# Designing a minibinder against cytochrome c'

The target is cytochrome c'.

Target sequence: QFAKPEDAVKYRQSALTLMASHFGRMTPVVKGQAPYDAAQIKANVEVLKTLSALPWAAFGPGTEGGDARPEIWSDAASFKQKQQAFQDNIVKLSAAADAGDLDKLRAAFGDVGASCKACHDAYRKKK

Starting binder sequence: QTLEEIFDNHMDDILSQLLYEAFGEEGPKYSEDDLTAEVFEKVVIKSPNDEYVQILIEYLFYL

Modelled complex:
Amino acid sequence: QFAKPEDAVKYRQSALTLMASHFGRMTPVVKGQAPYDAAQIKANVEVLKTLSALPWAAFGPGTEGGDARPEIWSDAASFKQKQQAFQDNIVKLSAAADAGDLDKLRAAFGDVGASCKACHDAYRKKK
Amino acid sequence: QTLEEIFDNHMDDILSQLLYEAFGEEGPKYSEDDLTAEVFEKVVIKSPNDEYVQILIEYLFYL
């Protein structure tokens, strides 16, 4: 529970920023420009998976703000579906990292990025 | 420039450049709506501009 809507906005934006950092730092491995260290990738994806569970509680009723469009709250079923697709792709990424399978990691990396875009396109304010 | 200003004012140009790097002259004809998993992966793999790739990733996560 957040004392003020501003606290919820700060929390979810911080969580999403950390997720972007842990996702983006895998880019050199995905590009084939850095060696695939399976243990390092697994540890990083474990952090990303933990972070990926955090933003959603900060979108509760009365937490409008930031760059989030009101449709998150008025069209909550669609938002939940996009949340679920994203989390399913995080599970896929985690499985690829656990297996040490770079080809599967690349595919899941693309799927996570596309599901971020789907939620972004539907629910981020344009200024 | 803040990230918010970049997102609001420069993402069209950044995306056009990333798509050009992935697909050549046909790339800028793609819209943001064309950014499928396979297109995103190719943009990441083909781009020499790691800063623009990271900005795109931050943009896609930011709410």

Every structure and outcome here is a computed prediction, and none comes from a binding measurement.

## Trial 1: P28E

Q: Binder P28, in helix 2, has no lasting contact with the target. Should we worry about what P28E does to predicted binding?

A: No, binding is predicted to improve, and this becomes the parent sequence. E28 makes no lasting contact either. Elsewhere, binder Y62 gains contacts with target H120 and R124, while binder L63 loses backbone hydrogen bonds to target D67 and A68. Glutamate suits a helix better than proline, so the benefit may be indirect.

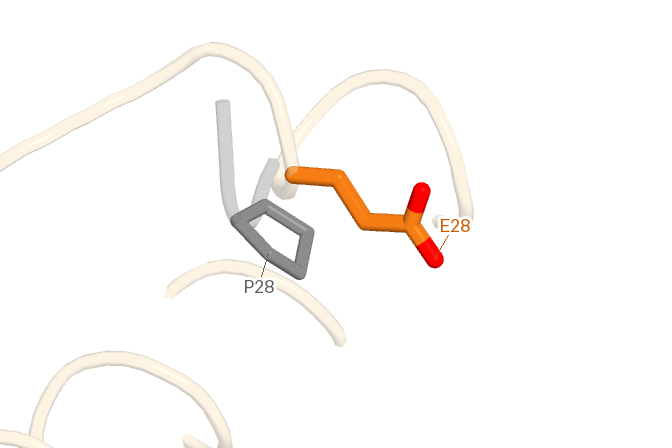
P28E has no target residue near enough to draw; close-ups show old side chains in gray, new ones in orange and target residues in blue. In every panel, a dashed line is a polar contact in that particular model; the discussion ignores those that don't recur across predictions.

## Trial 2: Q54N

Q: Binder Q54, in helix 4, hydrogen-bonds to the backbone of target A20. Is Q54N likely to reinforce the interaction?

A: No, it is likely left about as it is, and the parent stays. The shorter asparagine only grazes target G24 and T27, suggesting that the bond to A20 contributes little.

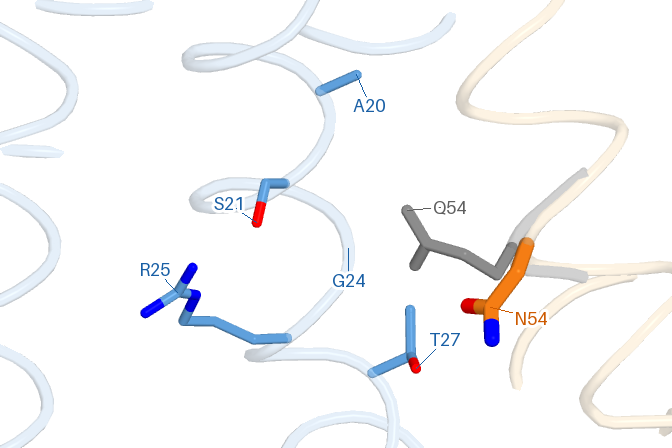
Q54N with target A20, G24 and T27.

## Trial 3: E58H and Y62S

Q: Binder E58, in helix 4, brushes target A20. Binder Y62, in the tail, rests against target D67 and R124 and hydrogen-bonds through its backbone to H120. Do E58H and Y62S make the modelled binder less sticky?

A: No, it is predicted to become stickier, and both are kept. H58 packs against target A20, and S62 hydrogen-bonds to R124. Binder Q54 now hydrogen-bonds to target T27 and the G24 backbone, although binder D8 loses its salt bridge to R124. Neither replacement can be credited alone.

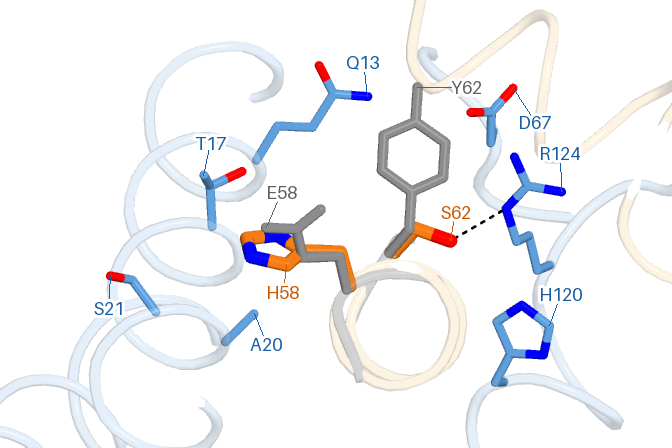
E58H and Y62S with target A20, D67, H120 and R124.

## Trial 4: T36D

Q: Binder T36, in the loop before helix 3, just reaches target A114. Is the predicted effect of T36D on affinity positive, negative or null?

A: Positive, so D36 joins the parent sequence. It touches A114 just as lightly, leaving the gain unexplained by contacts. Aspartate may stabilize the start of the helix.

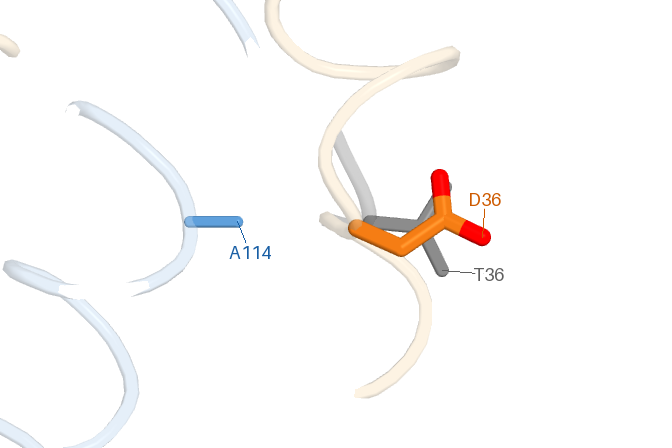
T36D with target A114.

## Trial 5: F40Y and L60I

Q: Binder F40, in helix 3, lies against target F23, F109 and G113, and binder L60, in helix 4, against K117. What is the verdict on F40Y with L60I?

A: Unfavorable, with weaker predicted binding, so the parent stays. I60 adds target G113 and C116, but Y40 retains only G113, and binder V44 leaves target T27 and F109. A hydroxyl may suit this nonpolar patch poorly, though I60 could share the blame.

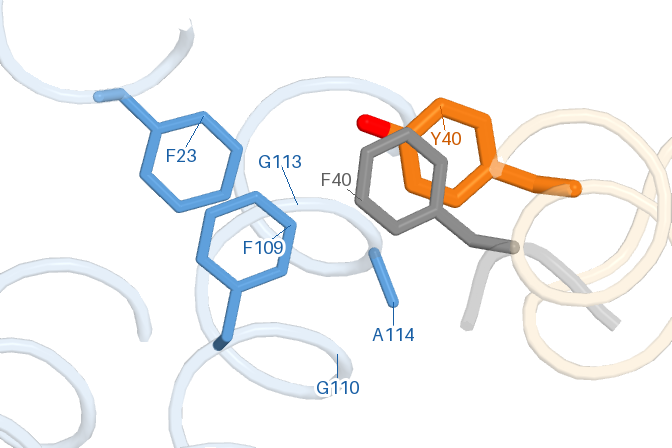
F40Y with target F23, F109 and G113.

## Trial 6: D8Q, I45Q, S47W and H58V

Q: Binder D8 (helix 1) touches target K127, and binder I45 (helix 3) grazes V30, K31 and R106. The backbone of binder S47 (a loop) hydrogen-bonds to target K31, and binder H58 meets A20. Are D8Q, I45Q, S47W and H58V cause for concern?

A: Yes, binding is predicted to worsen greatly, and all are dropped. The variant has no reliable placement on the target, so no culprit can be identified.

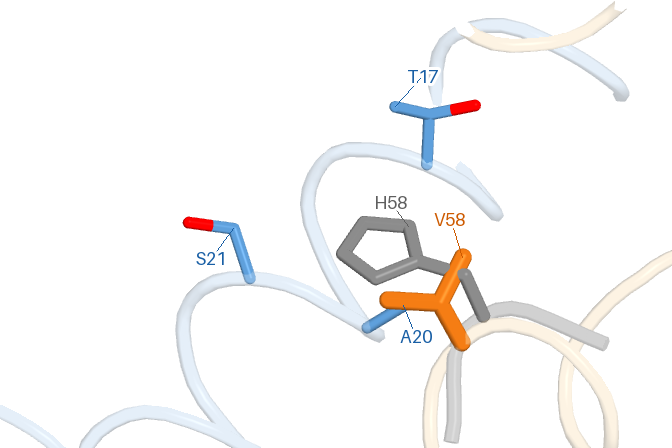
H58V with target T17, A20 and S21.

## Trial 7: L35Q

Q: Binder L35, in a loop, leans on target K117. Is L35Q likely to strengthen the interaction?

A: No, it is likely to undermine it severely, and leucine stays. The modelled arrangement becomes uncertain. Leucine may be needed to cover the lysine's hydrocarbon stem or to anchor the binder's own loop.

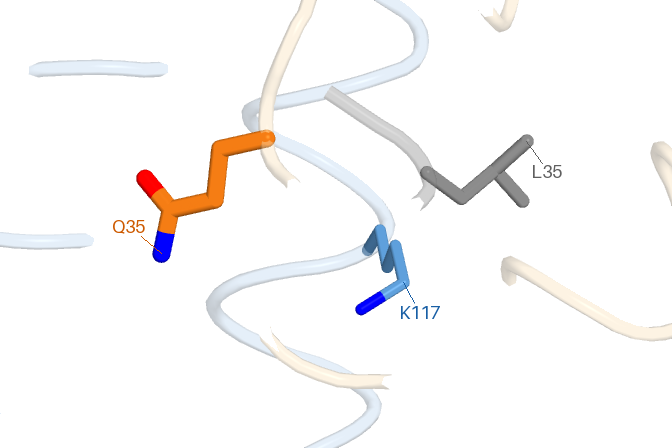
L35Q, overlaid on the parent's pose, with target K117.

## Trial 8: I57K

Q: Binder I57, in helix 4, covers target A20, F23 and G24. With I57K, is the binder expected to be less sticky?

A: Yes, far less, so the parent stands. No convincing complex emerges, probably because lysine would bury a charge against a nonpolar surface.

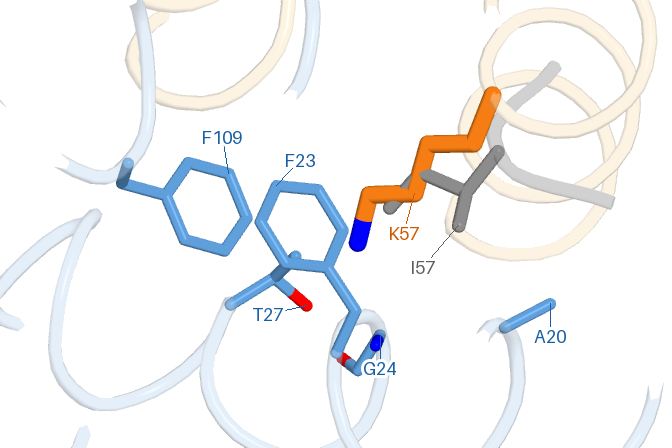
I57K, overlaid on the parent's pose, with target A20, F23 and G24.

## Trial 9: L63F

Q: Binder L63, the terminal residue, packs against target F59, Y123 and R124, and in the current parent forms backbone hydrogen bonds with D67 and A68. Does L63F raise, lower or preserve predicted affinity?

A: It lowers it, and leucine stays. F63 keeps target F59 but trades the other partners for Q13, L16, I72, C119 and H120. The larger ring seems to pull the tail out of position.

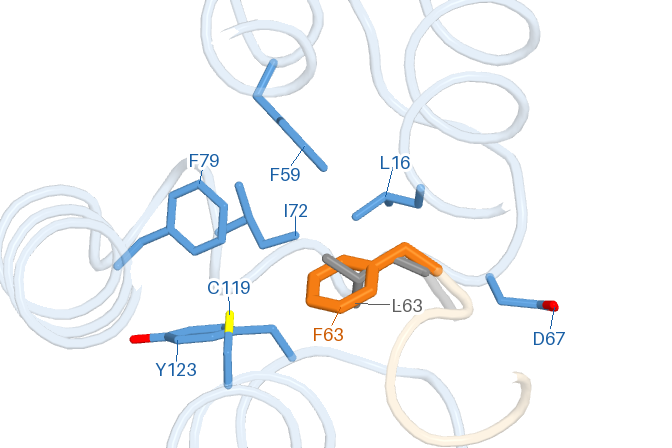
L63F with target L16, F59, I72, C119 and Y123.

## Trial 10: E41D and Q54T

Q: Binder E41, in helix 3, lies along target R106, while binder Q54 hydrogen-bonds to G24 and T27. How do E41D and Q54T fare?

A: Very unfavorably, with much weaker predicted binding, and neither is kept. Both shorter side chains lose their hold on the target. Lost reach is a plausible cause, but the earlier Q54N was tolerated, so shortening position 54 need not be harmful alone.

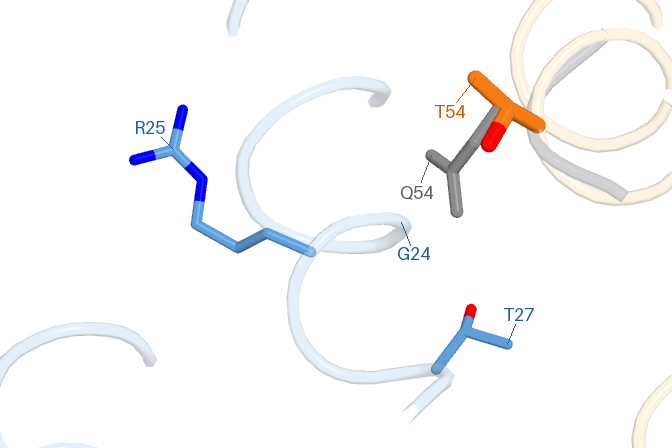
Q54T with target G24, R25 and T27.

## Trial 11: Y59Q

Q: Binder Y59, in helix 4, packs against target H120 and hydrogen-bonds to it through the backbone. Should Y59Q worry us?

A: Yes, binding is predicted to worsen sharply, so tyrosine stays. Q59 preserves the backbone bond but loses the packing, suggesting that the aromatic ring matters.

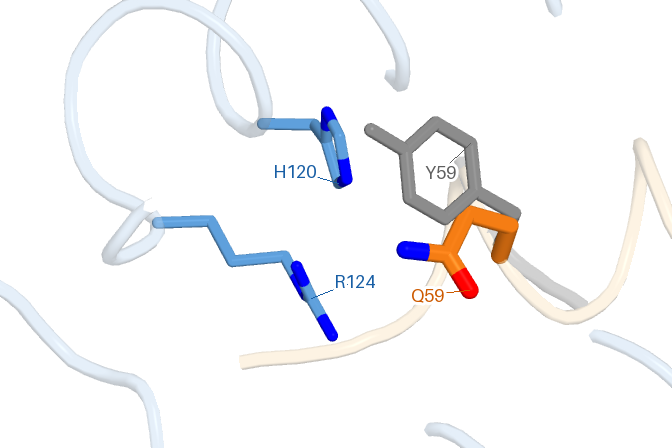
Y59Q with target H120 and R124.

## Trial 12: D13E, K29N, K46N and P48D

Q: Binder D13, K29 and K46, in helices 1, 2 and 3, make no persistent target contact, and binder P48, in a loop, skims target K31. Are D13E, K29N, K46N and P48D likely to reinforce the interaction?

A: Yes, it is likely reinforced, and all enter the parent sequence. None of the new residues holds a contact. However, binder I45 settles against target V30, and binder D33 no longer sits near the like-charged target D121. The gain appears indirect and cannot be assigned to one replacement.

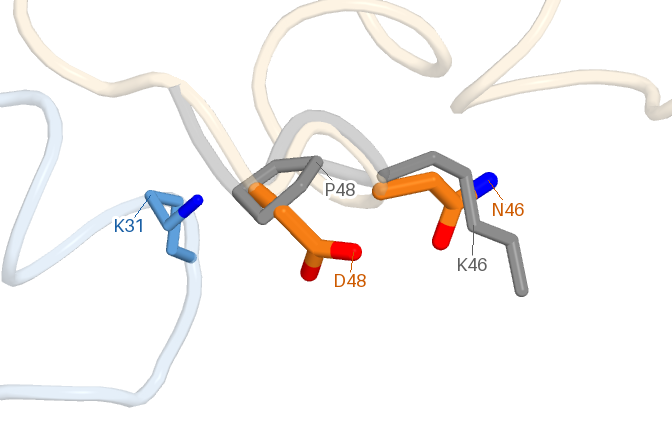
K46N and P48D with target K31.

## Trial 13: A37V

Q: Binder A37, in helix 3, sits against target G110. Does A37V make the modelled binder less sticky?

A: Yes, much less, and alanine stays. V37 additionally touches target A114, but binder E41 loses R106. The branched side chain may wedge closely fitting helices apart.

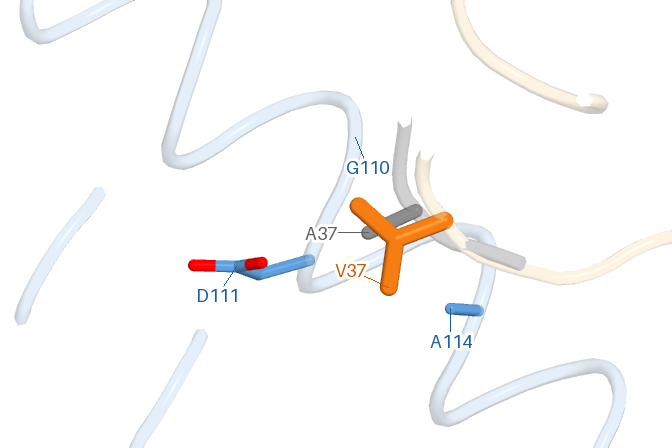
A37V with target G110, D111 and A114.

## Trial 14: F61Y

Q: Binder F61, in helix 4, nestles among target M19, A20, F23, F86 and C116. Is the predicted effect of F61Y positive, negative or null?

A: Strongly negative, so the parent stays. Y61 has the same neighbors, so contacts alone do not explain the loss. Burying a hydroxyl in this greasy pocket is probably costly.

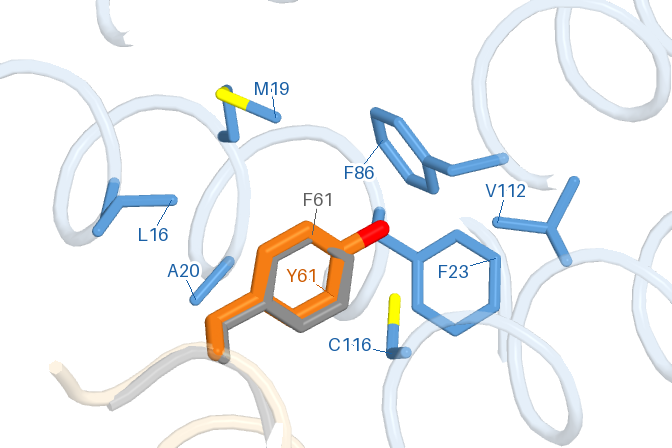
F61Y with target M19, A20, F23, F86 and C116.

## Trial 15: D50L and Q54M

Q: Binder D50, in helix 4, forms a salt bridge with target K31, and binder Q54 hydrogen-bonds to G24 and T27. What is the verdict on D50L with Q54M?

A: Unfavorable, with far weaker predicted binding, and both are discarded. L50 touches target T27 and P28, and M54 touches G24. This packing apparently cannot make up for the lost polar bonds, though the two effects cannot be separated.

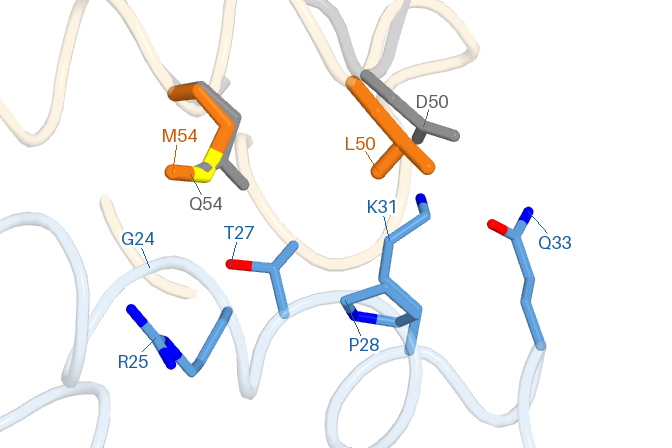
D50L and Q54M with target G24, T27, P28 and K31.

## Trial 16: A37S and F61W

Q: Binder A37 meets target G110, and binder F61 fills the pocket around target M19, F23 and F86. Is there reason to worry about A37S with F61W?

A: Yes, binding is predicted to worsen, and the parent stands. S37 hydrogen-bonds to target G110 and D111, while W61 exchanges F86 for V112. Either enlargement could disturb a close fit.

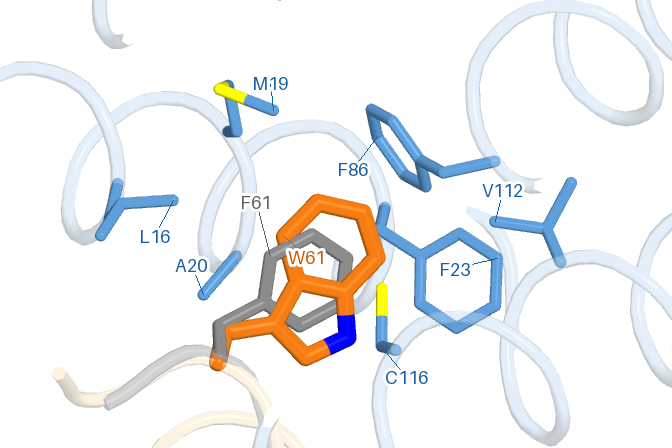
F61W with target M19, F23, F86, V112 and C116.

## Trial 17: S47A

Q: Binder S47, in the loop before helix 4, hydrogen-bonds through its backbone to target K31. Is S47A likely to reinforce the interaction?

A: Yes, it is likely reinforced, and A47 is kept. The same backbone bond persists, so the hydroxyl seems dispensable, but contacts do not explain the gain.

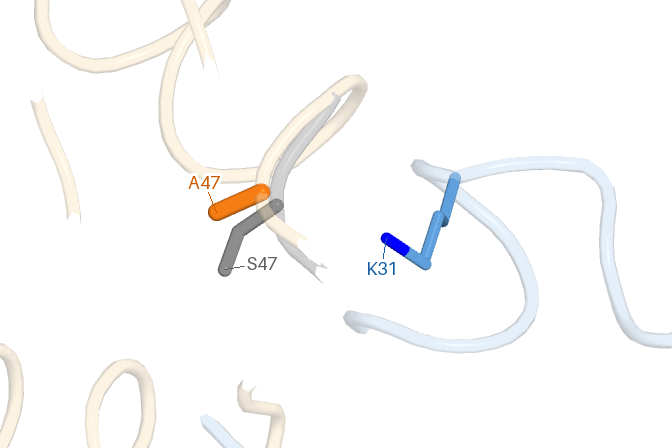
S47A with target K31.

## The best design

The best design carries D13E, P28E, K29N, T36D, K46N, S47A, P48D, E58H and Y62S. It is predicted to bind far better than the start, with a confidently modelled interface.

Final binder sequence: QTLEEIFDNHMDEILSQLLYEAFGEEGENYSEDDLDAEVFEKVVINADNDEYVQILIHYLFSL

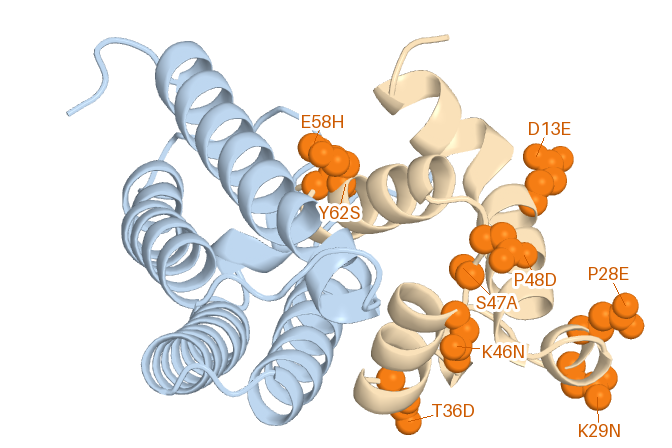
The final complex, with the target pale blue, the binder pale orange and side chains that differ from the start as orange spheres.

## What this target wants

The predictions favor a closely fitted nonpolar center: binder I57 and F61 against the target surface around A20 and F23, and binder F40 against F23 and F109. They also favor a small alanine at binder 37 facing target G110, leucine at 35 against target K117, an aromatic tyrosine at 59 against target H120, and leucine over phenylalanine at 63.

Around that center, they support keeping binder E41 at target R106, binder D50 at target K31, and binder Q54 at target G24 and T27, although the evidence comes from paired replacements.

They disfavor burying charges or hydroxyls and enlarging side chains that already fit. The gains come mostly from peripheral and loop positions, often with no new contact by the replaced residue.